The target is a SUKH-3 domain-containing protein from Bacillota.

Target sequence: MNISNIVLERLKNAGWYDGRTIQLDGVKKLLVSRGFELFGSAENFLKQYGMLEISFPDPNPSFNITEFIHFNPEIAMGDAIEKDYFEELEDSIREKVVVLGETARRNMFLVVTPSEKYYGYTEGCIVKYGDSTIEALETICLPKTPKRI

Starting antibody Fv, with heavy (HC) and light (LC) chains each numbered sequentially: VH: EVQLVESGGGLVQPGGSLRLSCAASGFIFFDFHMNWVRQAPGKGLEWVGEIRNYWGGGTTHYAESVKGRFTISRDDSKNSLYLQMNSLKTEDTAVYYCARSPPRRRISYNPEYDKIPWGQGTTVTVSS VL: DIVMTQTPLSLSVTPGQPASISCKSSQSLQKYSNRNFLNWVLQKPGQSPQRLIYEASNRASGVPDRFSGSGSGTDFTLKISRVEAEDVGVYYCMQDYKNYTFGQGTKLEIK

The predicted pose of the binder on its target:
Amino acid sequence: MNISNIVLERLKNAGWYDGRTIQLDGVKKLLVSRGFELFGSAENFLKQYGMLEISFPDPNPSFNITEFIHFNPEIAMGDAIEKDYFEELEDSIREKVVVLGETARRNMFLVVTPSEKYYGYTEGCIVKYGDSTIEALETICLPKTPKRI
Amino acid sequence: EVQLVESGGGLVQPGGSLRLSCAASGFIFFDFHMNWVRQAPGKGLEWVGEIRNYWGGGTTHYAESVKGRFTISRDDSKNSLYLQMNSLKTEDTAVYYCARSPPRRRISYNPEYDKIPWGQGTTVTVSS
Amino acid sequence: DIVMTQTPLSLSVTPGQPASISCKSSQSLQKYSNRNFLNWVLQKPGQSPQRLIYEASNRASGVPDRFSGSGSGTDFTLKISRVEAEDVGVYYCMQDYKNYTFGQGTKLEIK
Repeated sequence: MNISNIVLERLKNAGWYDGRTIQLDGVKKLLVSRGFELFGSAENFLKQYGMLEISFPDPNPSFNITEFIHFNPEIAMGDAIEKDYFEELEDSIREKVVVLGETARRNMFLVVTPSEKYYGYTEGCIVKYGDSTIEALETICLPKTPKRI
Repeated sequence: EVQLVESGGGLVQPGGSLRLSCAASGFIFFDFHMNWVRQAPGKGLEWVGEIRNYWGGGTTHYAESVKGRFTISRDDSKNSLYLQMNSLKTEDTAVYYCARSPPRRRISYNPEYDKIPWGQGTTVTVSS
Repeated sequence: DIVMTQTPLSLSVTPGQPASISCKSSQSLQKYSNRNFLNWVLQKPGQSPQRLIYEASNRASGVPDRFSGSGSGTDFTLKISRVEAEDVGVYYCMQDYKNYTFGQGTKLEIK
């Protein structure tokens, strides 16, 4: 699957470049301290896209709203979010998750599973962003309407 | 300044219908869940129902006492919340308030997000 | 639905004396690392309700420190250390663990 020019431009405007790899030492410690198990799909995503903050004009019919997405687990977790917040989601999808950041102007947590499935979650509301990193980035950053589950 | 203004109340006979409105301003309406709460004369507060925000799929939840008779809807382009009340009963007589709730109940919760503004309410009287 | 039960339903207090209101829920309101999704709300005569306490024990902005909340799980208490004339009204506990539900209310009057 090829990333669209629109999403690629938005990633580059946020600081992404081909071959980007960041250090995760602090983020790994934080995630483990909050009860998360850091599996390969989460680590691979964060190495490439971690800490990016993406903004663009929201295409929805709202007054001059700017969409905002970030891939910073520390910001997403704040003082108090731990693995137990996601137990209801994990029960529903039957996989564990790791929080990667937030979508939709901080309305949704972005999570990934060991099988590289991406979801948005808040308070019993679950949406699916994709079955791969590229599919999820397309859904989040074009954007597309995600499938509700 | 966050404001919520309810309207549409009135006198209606049992079995009748009525539609209430709530006009919102001062915040990004479609990011919030919205609620209806009512208070019968001389009685306490009773939650009527919720409609979740855009990100929550606009799903609705109702108190058992109104399920099947009341329908909550929202129009995010007009910053408006609605309550369609059908098959009204005398026990539905109350002042009806709208209230917002934040999209997430996070542990690092800020009281400013949970300061529920209450308008003046709108009175519904169901009487023969 | 989660049922909230308040006691007492009516309270008459001499100014300067303490007051205490109990609230019990039909199921635990505790989630996410011991947070309790219990609020105390005051409705003064002729006014809309306003929040006093959130998450069982935290005072909302502008609420005097004579108000305090305590408890966890299913049992919660609101205390007013010294009741003042401005404290008259109806006090509700309210859970926001799943949807909303309110206690019956406790009417506080000055003796």

Every structure and binding outcome here comes from computation rather than experiment.

Once the HC F30I mutant is considered, binding is expected to increase greatly relative to the starting design. In CDR-H1, F30 rests against target I65 and R105, whereas the smaller, branched I30 rests against target F63. CDR-H2 changes too: HC N53 gains a hydrogen bond to target N107, HC W55 reaches target R105, and a backbone hydrogen bond to target R148 passes from HC G56 to HC Y54. Removing the ring may let both loops settle more closely. This mutant becomes the current lead.

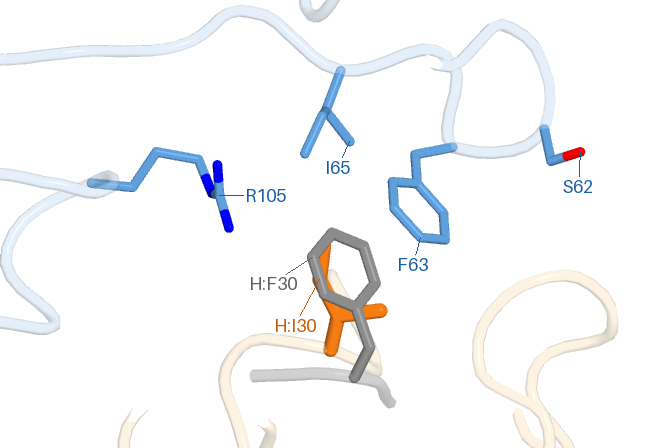
HC F30I, with the old side chain in gray, the new one in orange, and target S62, F63, I65 and R105 in blue. The close-ups each come from a single predicted structure, whose polar contacts are dashed; the text goes by what most predictions agree on, which may be fewer bonds.

In silico, LC S33V should lower affinity compared with the current lead. This CDR-L1 serine hydrogen-bonds to target E82, while valine only lies against it. The likely cost is a carboxylate left facing methyl groups instead of a hydroxyl. LC S33 stays.

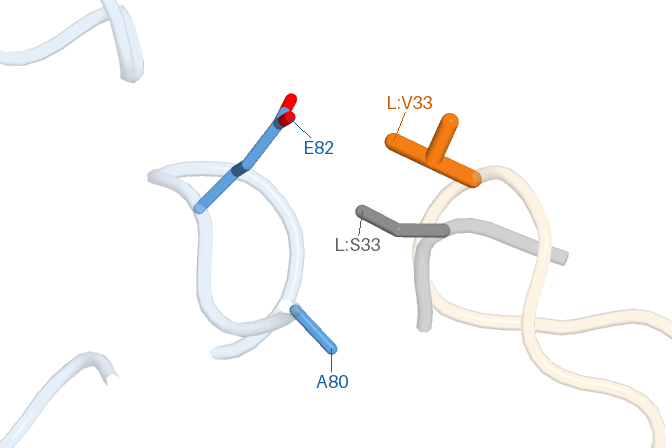
LC S33V beside target A80 and E82.

With HC I30Y, the modelled hold on the target loosens relative to the current lead. Tyrosine keeps the contact with target F63, extends to target I65 and R105, and hydrogen-bonds to target D58 and R105. However, the contacts that HC N53, Y54 and W55 gained with isoleucine all disappear. Phenylalanine lacks them too, suggesting that an aromatic ring here makes its own contacts at the expense of CDR-H2. HC I30 is kept.

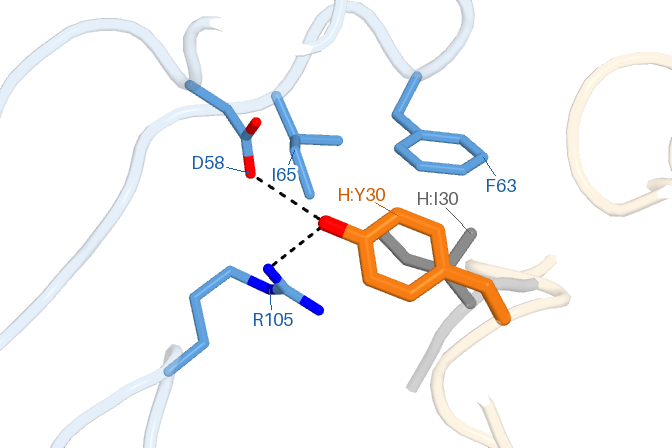
HC I30Y among target D58, F63, I65 and R105.

Against the current lead, LC S33F is predicted to leave the antibody a much poorer binder. The hydrogen bond to target E82 goes, and the ring merely grazes target A80. As with valine, a nonpolar group seems ill suited to this acidic patch, and the extra bulk may add to the penalty. The swap is dropped.

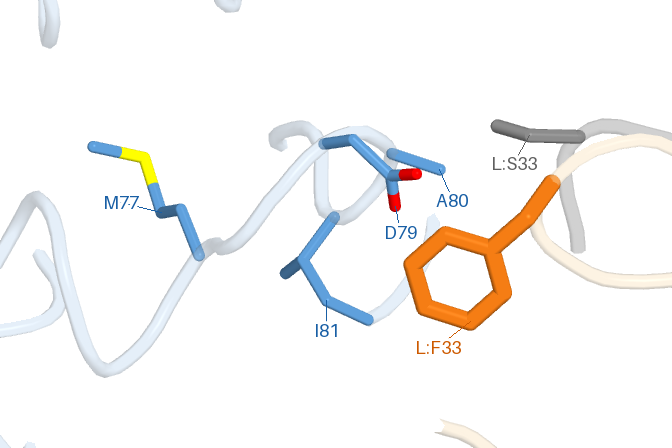
LC S33F near target M77, D79, A80 and I81, with the previous binder overlaid on the new pose.

Should the binder carry HC W55H, its predicted affinity will fall below that of the current lead. In CDR-H2, W55 lies across target A104, R105, N107 and M108. Histidine loses target R105 while keeping the rest, so its smaller, more polar ring probably covers this surface less well. HC W55 remains.

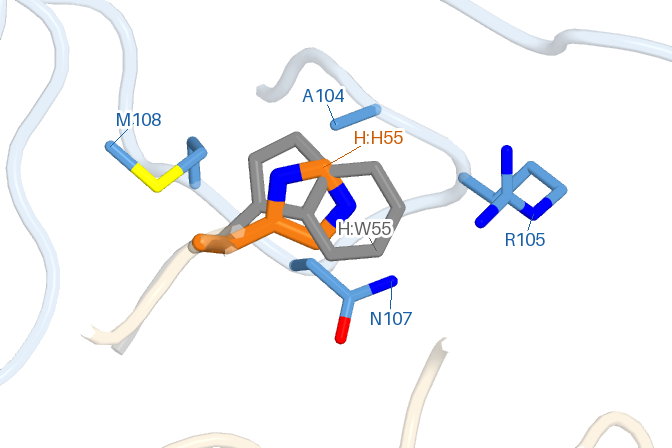
HC W55H with target A104, R105, N107 and M108.

Here HC Y109F is examined. Computed binding is probably diminished relative to the current lead. This CDR-H3 tyrosine only brushes target D79, and phenylalanine, lacking the hydroxyl, has no lasting contact with the target. So marginal a contact does little to explain the result, and the swap is not adopted.

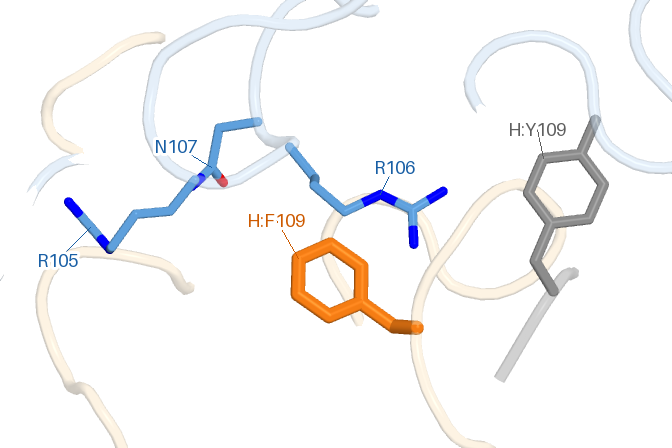
HC Y109F near target R105, R106 and N107, with the previous binder superposed on the new pose.

Once HC G56M is introduced, binding is expected to rise far above that of the current lead. The CDR-H2 glycine hardly reaches target C125. Methionine lays its flexible, nonpolar side chain against target M108, T122 and C125, and its backbone hydrogen-bonds to target R148 in place of HC Y54. The pose shifts: HC Y54 meets target F63, and HC W55 trades target M108 for I65 and E67. The gain plausibly comes from both filling unused space and reseating the loop. The current lead now carries HC F30I+G56M.

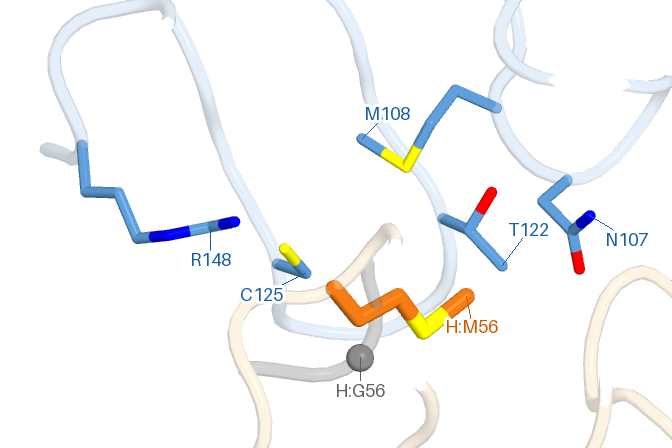
HC G56M with target N107, M108, T122, C125 and R148.

In silico, HC R105H should raise affinity over the current lead. The CDR-H3 arginine forms a salt bridge with target E102, hydrogen-bonds to the backbone of target R106, and lies along target R106, N107 and F109. It also puts its positive charge close to that of target R106. Histidine keeps only the contact with target F109, which HC I107 gives up. Meanwhile, HC R104 gains a backbone hydrogen bond to target E123, and HC Y109 settles against target R106. Relief of charge repulsion by the mostly neutral histidine may outweigh the lost salt bridge. The swap joins the current lead.

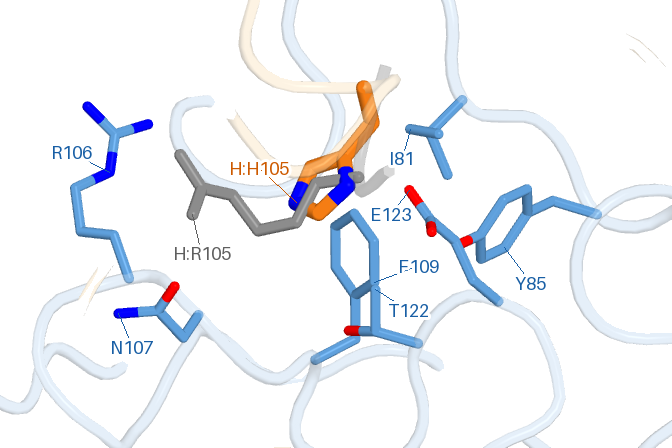
HC R105H with nearby target residues including R106, N107, F109 and E123.

With HC W55R, the predicted grip is looser than in the current lead. Arginine forms a salt bridge with target E67 and still touches target A104 and N107, but it leaves target I65 and brings a like charge near target R105. HC H105 and I107 pick up contacts, while HC D31, R104 and Y109 lose some. The ion pair apparently cannot make up for the repulsion and the missing aromatic face. The swap is set aside.

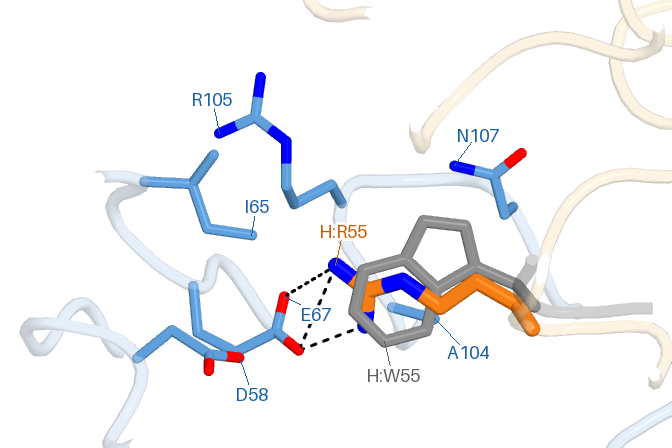
HC W55R among target D58, I65, E67, A104, R105 and N107.

Against the current lead, HC W55V is predicted to make a far poorer binder. Valine touches target A104, N107 and M108 and makes a backbone hydrogen bond to target R148, while HC M56 reaches target E123. Yet tryptophan's contacts with target I65, E67 and R105 are gone. Together with the histidine and arginine mutants, this suggests that the site needs the full breadth of an indole ring. HC W55 is retained.

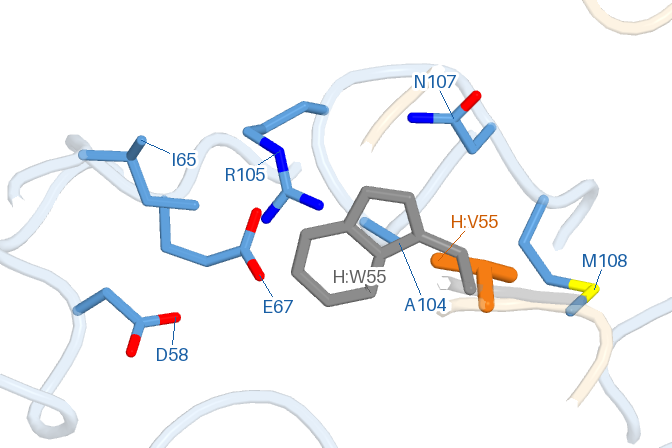
HC W55V facing target I65, E67, A104, R105, N107 and M108.

Should the binder carry LC S33R, its computed affinity will hold roughly steady. In the current lead, the serine hydrogen-bonds to both target E82 and D84. Arginine makes a salt bridge with target E82 and preserves the backbone hydrogen bond to target D84. Polarity thus seems to matter more than size here, although the nonpolar swaps were made on an earlier lead. With no clear gain, serine stays.

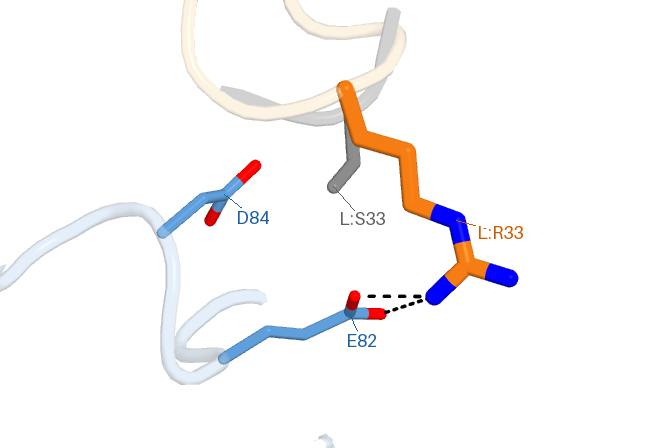
LC S33R beside target E82 and D84.

Here HC Y54R is examined. Modelled binding is weakened compared with the current lead. Both side chains rest on target F63, but with arginine, HC R52 loses its salt bridge and hydrogen bond to target E123, and HC W55 leaves target I65. HC M56 does gain a contact with target E123. The tyrosine ring may help position the rest of CDR-H2, and it is kept.

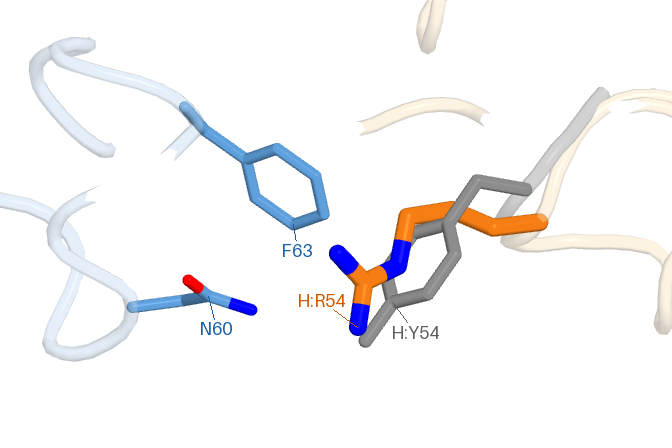
HC Y54R next to target N60 and F63.

Once the HC Y109S mutant is considered, binding is expected to stay about level with the current lead. Tyrosine now leans on target R106, whereas serine finds no persistent partner. That contact appears to contribute little. The current lead is unchanged.

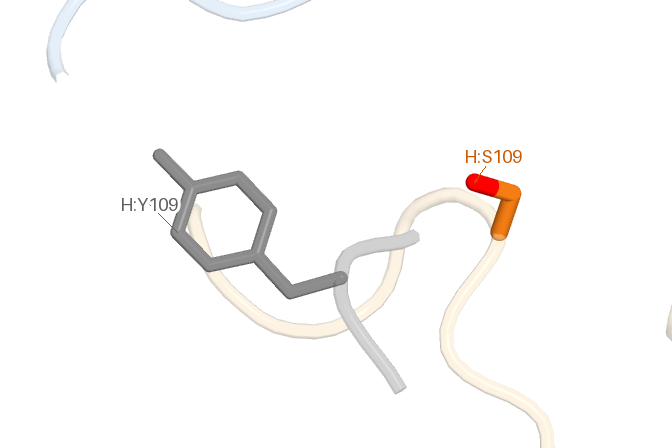
HC Y109S, with the previous binder overlaid on the new pose and no target residue near enough to draw.

In silico, HC Y109R should leave affinity close to that of the current lead. Arginine also gives up target R106 without settling elsewhere on the target, so its charge may simply face solvent. The swap is not carried forward.

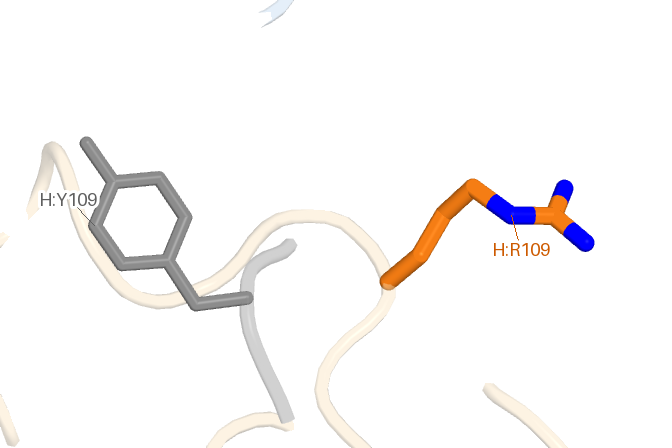
HC Y109R, with the previous binder superposed on the new pose and no target residue within drawing range.

With HC D31Q, the hold on the target is predicted to slacken relative to the current lead. The CDR-H1 aspartate sits against target R105, forms a salt bridge with it, and hydrogen-bonds to target N107. Neutral glutamine offers only hydrogen bonds to the side chain and backbone of target R105. Elsewhere, HC M56, H105 and I107 gain contacts, but HC R52 and R104 each lose a link to target E123, and HC Y109 leaves target R106. The missing negative charge is a likely cause, perhaps compounded by these wider changes. HC D31 stays.

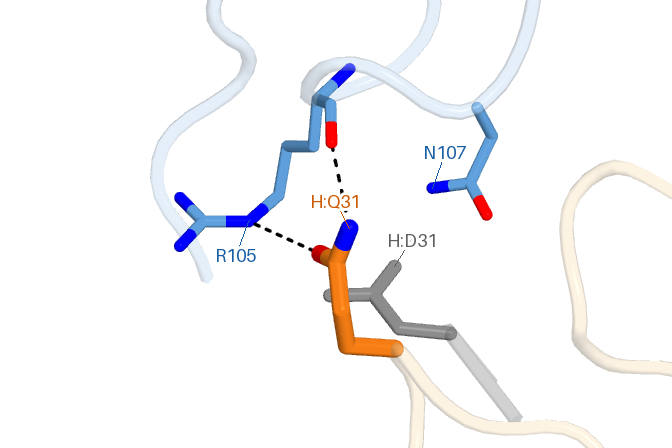
HC D31Q with target R105 and N107.

Against the current lead, HC Y109N is predicted to leave binding essentially unchanged. Asparagine loses the contact with target R106 and forms no stable replacement. As with serine and arginine, the position appears tolerant, which leaves the probable decline with phenylalanine on an earlier lead unexplained. Tyrosine is retained.

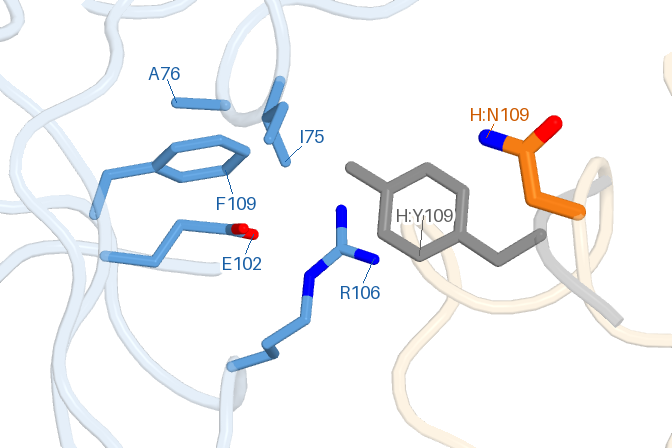
HC Y109N with target I75, A76, E102, R106 and F109.

The best design overall is HC F30I+G56M+R105H, which is predicted to bind far better than the start and has a confidently modelled interface.

Final sequence: VH: EVQLVESGGGLVQPGGSLRLSCAASGFIFIDFHMNWVRQAPGKGLEWVGEIRNYWMGGTTHYAESVKGRFTISRDDSKNSLYLQMNSLKTEDTAVYYCARSPPRHRISYNPEYDKIPWGQGTTVTVSS VL: DIVMTQTPLSLSVTPGQPASISCKSSQSLQKYSNRNFLNWVLQKPGQSPQRLIYEASNRASGVPDRFSGSGSGTDFTLKISRVEAEDVGVYYCMQDYKNYTFGQGTKLEIK

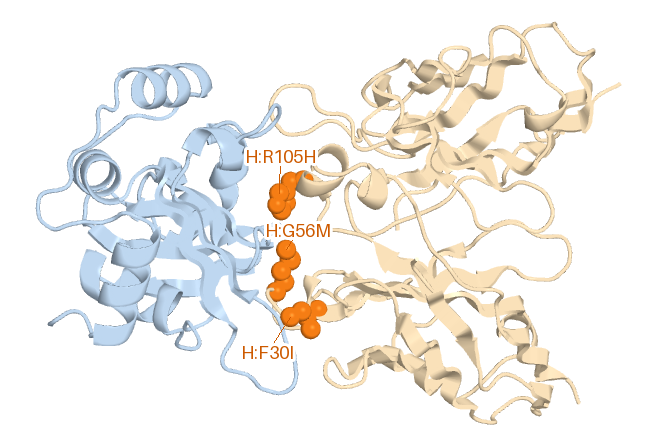
The whole final complex, with the target in pale blue, the binder in pale orange, and side chains that differ from the start as orange spheres.

For this target, the predictions favor close nonpolar packing from CDR-H1 and CDR-H2. That means a branched aliphatic residue at HC 30 against target F63 and I65, tyrosine at HC 54 on target F63, tryptophan at HC 55 across target I65, E67, A104, R105 and N107, and methionine at HC 56 against target T122 and C125.

Around this core, they favor an acid at HC 31 for target R105, histidine over arginine at HC 105 on target F109, and a hydrogen-bond donor at LC 33 for target E82 and D84. The salt bridge from HC R52 to target E123 looks worth preserving, though no swap tests it directly, while HC 109 accepts varied polar residues.

The predictions disfavor aromatic rings at HC 30, a smaller side chain at HC 55, arginine at HC 54, nonpolar residues at LC 33, and positive charge close to target R105 or R106. Extra contacts at one position do not ensure better predicted binding, especially when neighboring residues lose theirs.